# Reading an antibody interface with a transposase

The target is a transposase, or one domain of it: MITNPIAFEKDKLIRSVYSKQKDIAALLLKHRNRQEVAHLVYKWQTHKNFFMQNAAVTKIPLDELKDRHKQVTQLLEQVELYTIK

The starting antibody Fv, with VH and VL each numbered sequentially: VH: QVQLVQSGAEVKKPGASVKVSCKASGFTITYFNINWMRQAPGQGLEWMGWINTRSGKATYADKFQGRVTFTLDTSISTAYMELSRLRSDDTAVYYCARDFPYFDIFDYWGQGTLVTVSS VL: DVVMTQSPLSLPVTLGQPASISCRSSQSLYNFYMSNALHWYLQKPGQSPQLLIYLASNRLSGVPDRFSGSGSGTDFTLKISRVEAEDVGVYYCMQLLQSPLTFGQGTKLEIK

All structures and binding effects here are predictions rather than measurements, and they may be mistaken.

## 1. VH R98→K + VL L60→V

VH R98 in CDR-H3 grazes target R32, while VL L60 in CDR-L2 rests against target L29 and R32. Computed binding holds steady, and the starting design remains the parent.

In a shifted pose, VH K98 hydrogen-bonds to target N33 and VH T28 to target Q35, while the shorter VL V60 hardly reaches target R32. The polar gains may offset the lost packing.

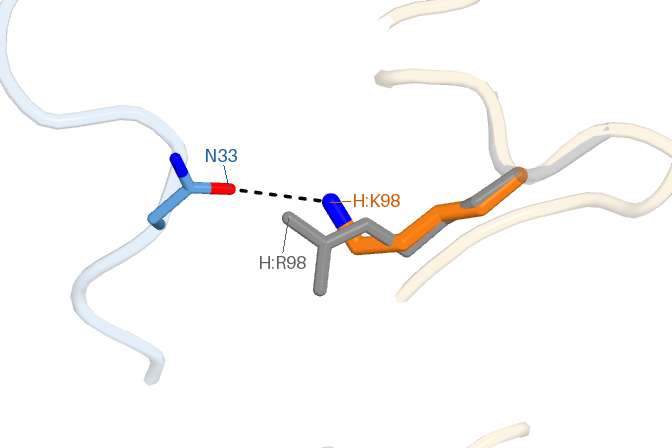
VH R98→K near target N33, with the old binder overlaid on the new pose (old side chain gray, new orange, target blue). These views use one predicted model apiece and draw its polar contacts as dashes; the text follows the consensus of the predictions, so the two can differ.

## 2. VH F100→H + VH Y102→F

In CDR-H3, F100 lies against target L28, L29 and V41, and Y102 touches target Q21. Computed binding goes down, so the parent stays.

The variant has no reliable pose. The more polar histidine probably suits that hydrophobic patch poorly, though removing the tyrosine hydroxyl could also matter.

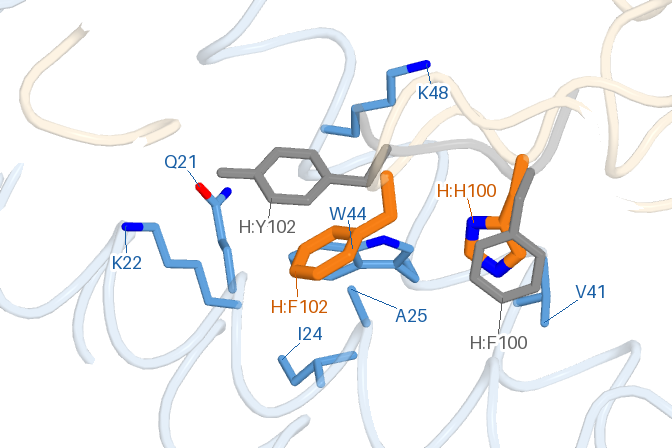
VH F100→H + VH Y102→F overlaid on the parent's pose, near target Q21, A25, V41 and W44.

## 3. VH P101→G

This CDR-H3 proline contacts target V41. With glycine in its place, computed binding goes up sharply, and the variant becomes the parent.

The pose shifts, and the VH G101 backbone hydrogen-bonds to target Q45. VH F100 now reaches target W44, VH Y102 reaches target H47, and VH R98 bonds to the backbone of target R32. Proline restricts the backbone and lacks an amide hydrogen, so glycine likely frees the loop to settle against the helix.

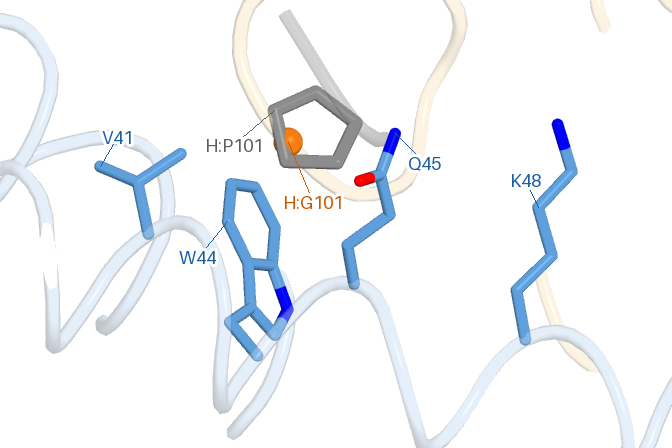
VH P101→G with target V41, W44, Q45 and K48.

## 4. VL Y54→Q + VL S61→D

Framework residue Y54 leans on target L29, and S61 in CDR-L2 touches target K30. Computed binding goes far down, and neither mutation is kept.

No dependable pose emerges. Glutamine may cover the leucine less well than an aromatic ring, and any attraction between aspartate and target K30 appears insufficient. The two effects cannot be separated.

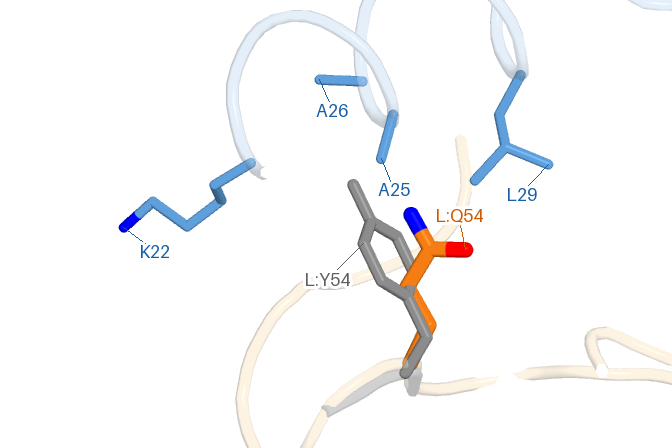
VL Y54→Q overlaid on the parent's pose, with target K22, A25, A26 and L29.

## 5. VH R98→S + VL L60→D

The parent's VH R98 hydrogen-bonds to the backbone of target R32, and VL L60 covers target L29 and R32. This pair sends computed binding steeply down and is dropped.

The new pose is uncertain. Serine is probably too short to preserve the hydrogen bond, and aspartate would put a charge against a hydrophobic leucine.

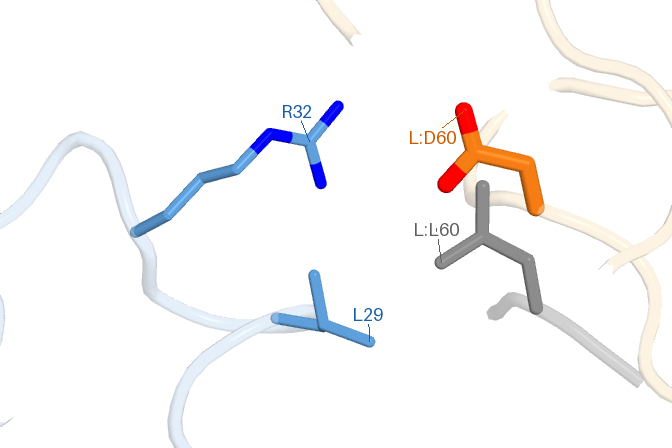
VL L60→D beside target L29 and R32.

## 6. VH Y31→V + VH Y102→E

Y31 in CDR-H1 spans target A38, H39 and Y42, while VH Y102 lies along target W44, H47 and K48. Computed binding goes down heavily, leaving the parent in place.

VH V31 touches target V41 and Y42, and VH E102 keeps only target W44. VH D99 gains a salt bridge to target K48, but VH R98 loses its hydrogen bond. Losing two broad aromatic surfaces likely outweighs the new ion pair.

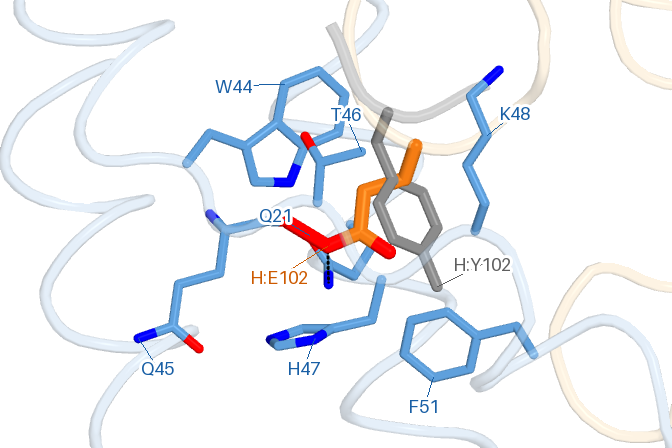
VH Y102→E among target Q21, W44, H47, K48 and F51.

## 7. VH G26→S + VL F32→P

G26 in CDR-H1 just brushes target Q35. VL F32 in CDR-L1 contacts target I14, N54, A55, A56 and I60. Computed binding goes up, and both mutations pass into the parent.

VL P32 makes a backbone hydrogen bond to target R15, and neighboring VL Y33 gains target V57. VH S26 remains marginal. A reshaped CDR-L1 seems the likelier cause, although neither mutation is tested alone.

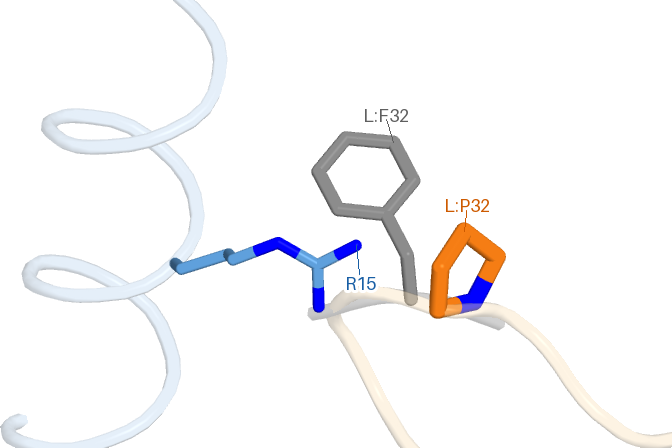
VL F32→P near target R15, with the old binder overlaid on the new pose.

## 8. VH F27→L + VH Y102→D

F27 in CDR-H1 scarcely meets target Q35. VH Y102 now nestles among target Y18, Q21, W44, H47, K48 and F51, hydrogen-bonding to Y18. Computed binding goes down by a wide margin, and the parent stands.

VH D102 hydrogen-bonds to target Q21 and forms a salt bridge with target R68. VH L27 reaches target A38, but VH Y31 and F32 lose contacts. As with glutamate, a small acid probably cannot replace the ring in this largely aromatic pocket.

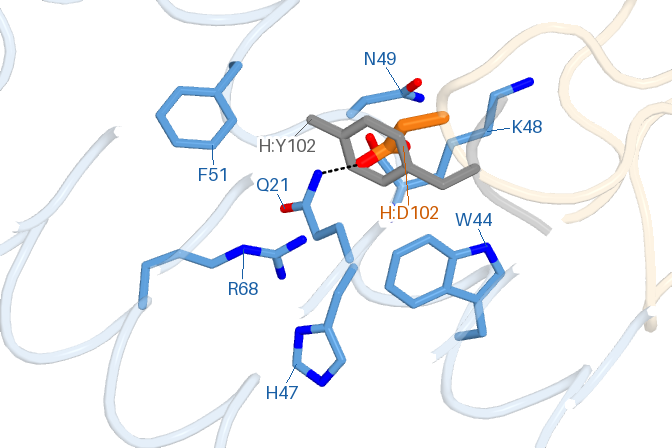
VH Y102→D with target Q21, W44, H47, F51 and R68.

## 9. VH T28→L + VH F100→W

T28 in CDR-H1 hydrogen-bonds to target Q35, and VH F100 fits among target L28, L29, R32, V41 and W44. Together the mutations drive computed binding far down, and both are discarded.

VH L28 makes no lasting contact. VH W100 misses target W44, VH G101 loses its bond to target Q45, and VH Y102 leaves target H47. The larger indole may displace the loop, though the lost threonine bond could contribute.

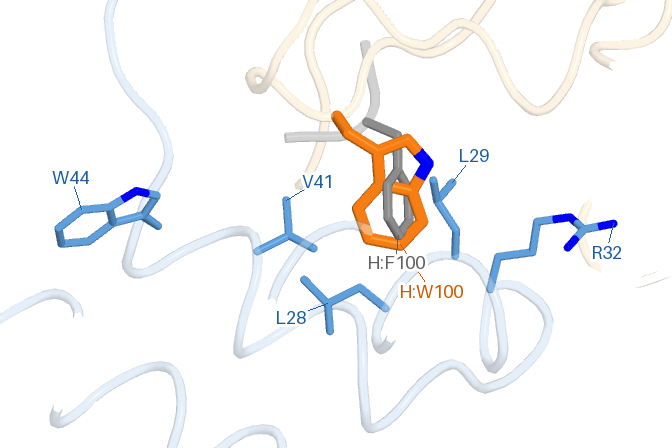
VH F100→W among target L28, L29, R32, V41 and W44.

## 10. VL L60→W

This leucine sits against target L29 and R32. With tryptophan, computed binding goes down sharply, so leucine stays.

There is no trustworthy pose to inspect, but the single mutation pins the loss on this position. Since valine is tolerated in variant 1, the likely problem is too much bulk.

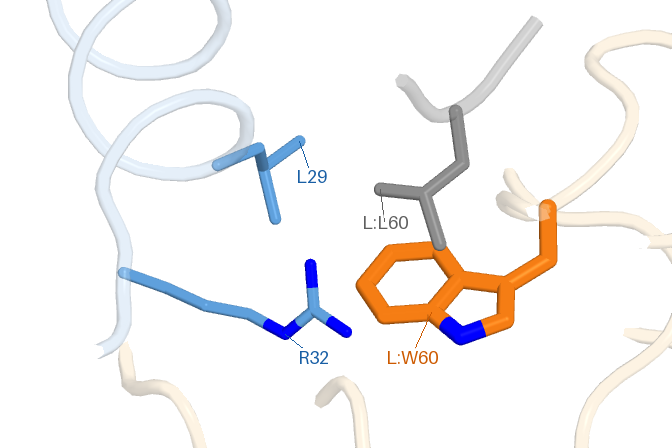
VL L60→W next to target L29 and R32.

## 11. VH R54→M

R54 in CDR-H2 lies against target Y42. Computed binding is essentially unchanged, and the parent is retained.

Methionine keeps that contact, while backbone hydrogen bonds appear from VH N33 to target Q45 and from VL Y33 to target K22. A long side chain against the ring seems sufficient, with or without a charge.

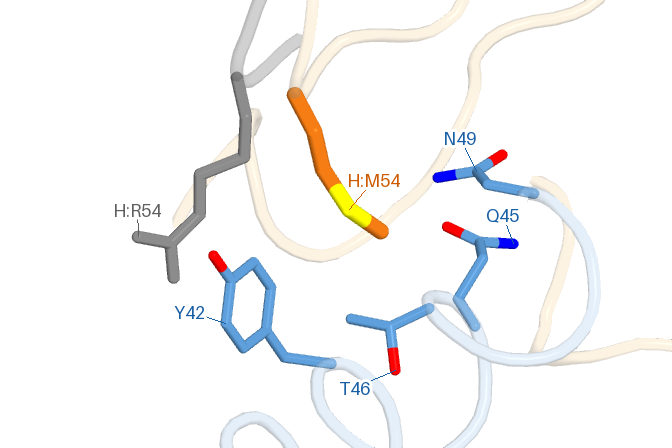
VH R54→M with target Y42, Q45, T46 and N49.

## 12. VH R98→W + VH Y108→T

At opposite ends of CDR-H3, R98 bonds to the backbone of target R32, while Y108 touches that residue and hydrogen-bonds to target N33. Computed binding goes steeply down, and the pair is set aside.

Neither new side chain holds a stable contact, and VH Y31 loses target H39. Releasing this target loop probably explains the drop, but each mutation's share is unknown.

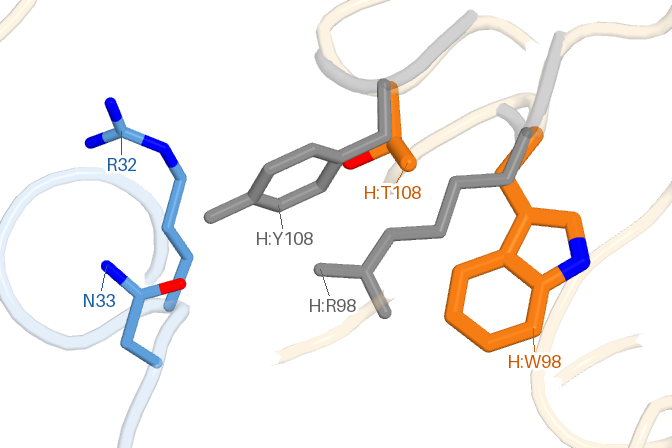
VH R98→W + VH Y108→T near target R32 and N33.

## 13. VH T28→K + VH N33→D

These CDR-H1 residues hydrogen-bond to target Q35 and Q45, respectively. Computed binding stays about level, and the parent carries on.

VH K28 has no persistent partner, but VH D33 holds target Q45 through packing and a backbone hydrogen bond. VH R54 also bonds to target Q45, and VH F100 gains target V37. The threonine's bond appears dispensable, or at least replaceable.

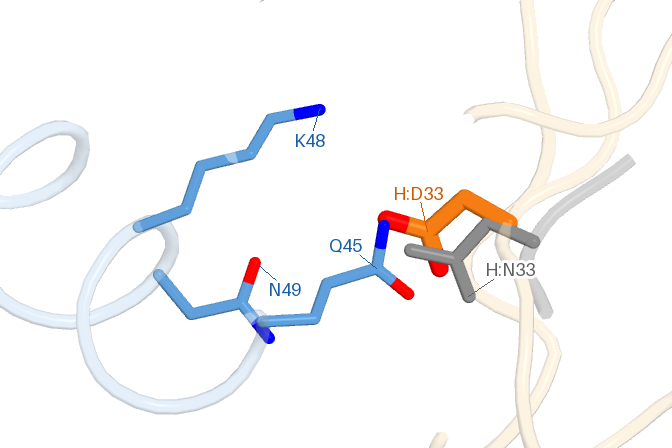
VH N33→D with target Q45, K48 and N49.

## 14. VL S61→A

The serine touches target K30. Removing its hydroxyl leaves computed binding much the same, and the parent keeps serine.

Alanine makes the same contact, suggesting that the hydroxyl adds little.

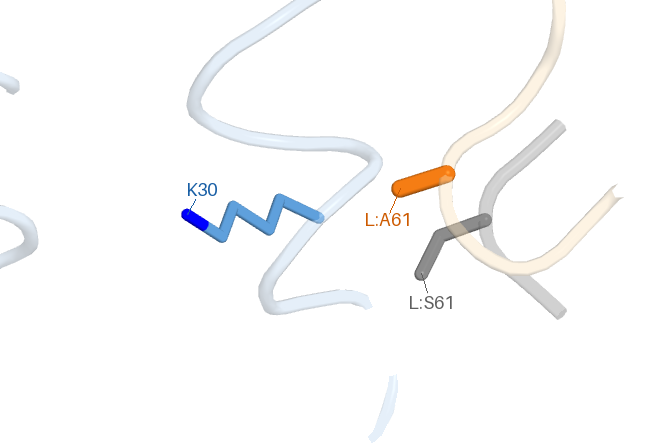
VL S61→A beside target K30.

## 15. VH N33→G + VH G101→V

Both residues hydrogen-bond to target Q45, with VH G101 using its backbone. Computed binding goes down greatly, and neither mutation is carried forward.

VH G33 only skims target Q45, and VH V101 trades its bond for contact with target W44. Although the VH F32 backbone picks up target Q45, VH R98 loses its bond and VH Y102 loses target H47. Branched valine may hinder the loop's fit much as proline does, though losing the asparagine may add to the cost.

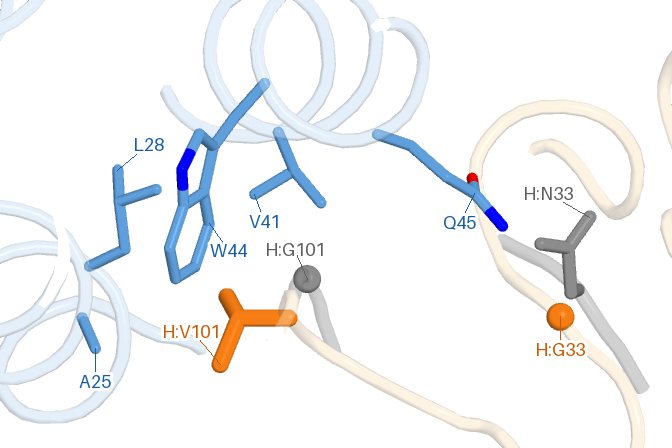
VH N33→G + VH G101→V with target A25, L28, V41, W44 and Q45.

## 16. VL P32→R + VL S35→G

In CDR-L1, the P32 backbone bonds to target R15, and S35 lightly brushes target K22. Computed binding goes up, making this variant the parent.

VL R32 forms a salt bridge with target D11 and lies against target R15 despite their like charges. VL G35 remains peripheral. The salt bridge plausibly helps, but glycine's flexibility may contribute too.

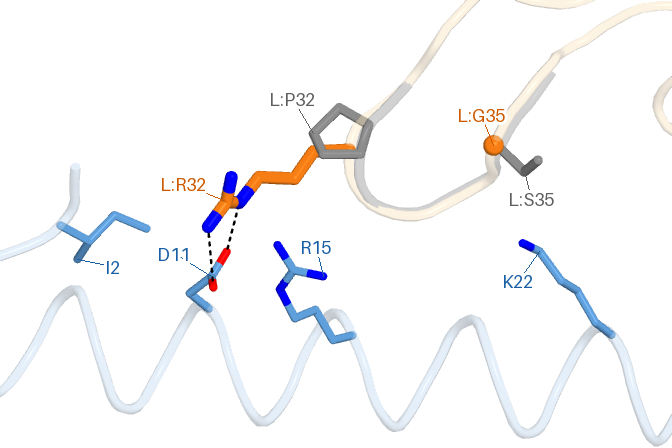
VL P32→R + VL S35→G with target I2, D11, R15 and K22.

## 17. VH D99→N + VL R32→E

D99 in CDR-H3 has a salt bridge to target K48 and a backbone bond to target Q45. VL R32 pairs with target D11, close to target R15. Computed binding hardly moves, and the parent remains.

VL E32 now pairs with target R15 and bonds to it through the backbone, while sitting near the like-charged target D11. This mixed patch seems to accept either charge. VH N99 only grazes target Q45, and VH G101 loses its bond there. The contacts do not explain why those losses cost so little.

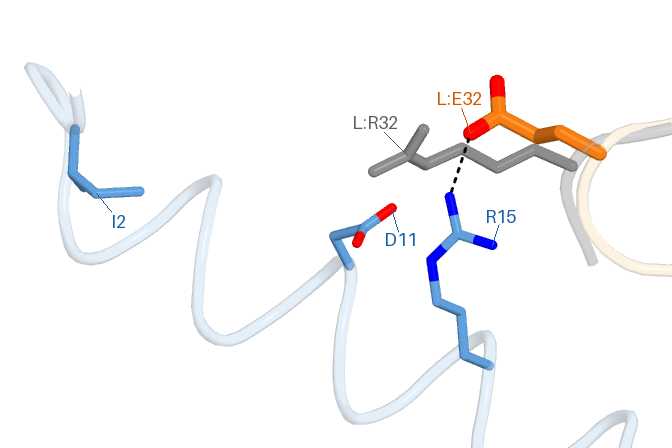
VL R32→E with target I2, D11 and R15.

## What this target wants from a binder

Variant 16 is the best overall, with computed binding far above the start. It carries VH G26→S + VH P101→G + VL F32→R + VL S35→G.

Its sequence: VH: QVQLVQSGAEVKKPGASVKVSCKASSFTITYFNINWMRQAPGQGLEWMGWINTRSGKATYADKFQGRVTFTLDTSISTAYMELSRLRSDDTAVYYCARDFGYFDIFDYWGQGTLVTVSS VL: DVVMTQSPLSLPVTLGQPASISCRSSQSLYNRYMGNALHWYLQKPGQSPQLLIYLASNRLSGVPDRFSGSGSGTDFTLKISRVEAEDVGVYYCMQLLQSPLTFGQGTKLEIK

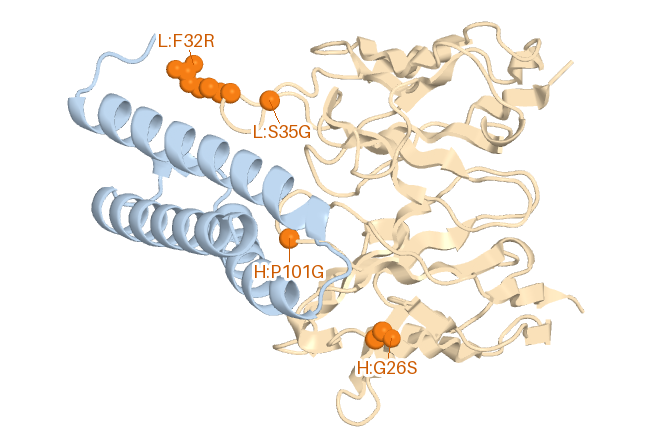
The final complex, with the target pale blue, the binder pale orange and side chains that differ from the start as orange spheres.

The predictions favor an aromatic CDR-H3 fitted against the target's helices. VH F100 covers the patch around target L28, L29 and V41, VH Y102 fills the pocket by target Y18, W44 and H47, and the untested VH F103 lies alongside. Glycine at VH 101 gives the only gain traced to a single mutation, probably through loop fit as much as hydrogen bonding. Variants with histidine or tryptophan at VH 100, proline or valine at VH 101, or an acid at VH 102 all fare worse.

Around this core, the predictions favor keeping target L29 and R32 covered, with an aromatic at VL 54, a modest aliphatic residue at VL 60, a long basic residue at VH 98 and tyrosine at VH 108. Tyrosine at VH 31 also appears worth keeping against target Y42. Most of these preferences rest on paired mutations, whereas the warning against tryptophan at VL 60 stands by itself.

At VL 32, a charged side chain able to pair with target D11 or R15 appears suitable, while VH 54 tolerates methionine and VL 61 alanine. Above all, the predictions argue against crowding snug hydrophobic sites or giving up aromatic packing for a salt bridge.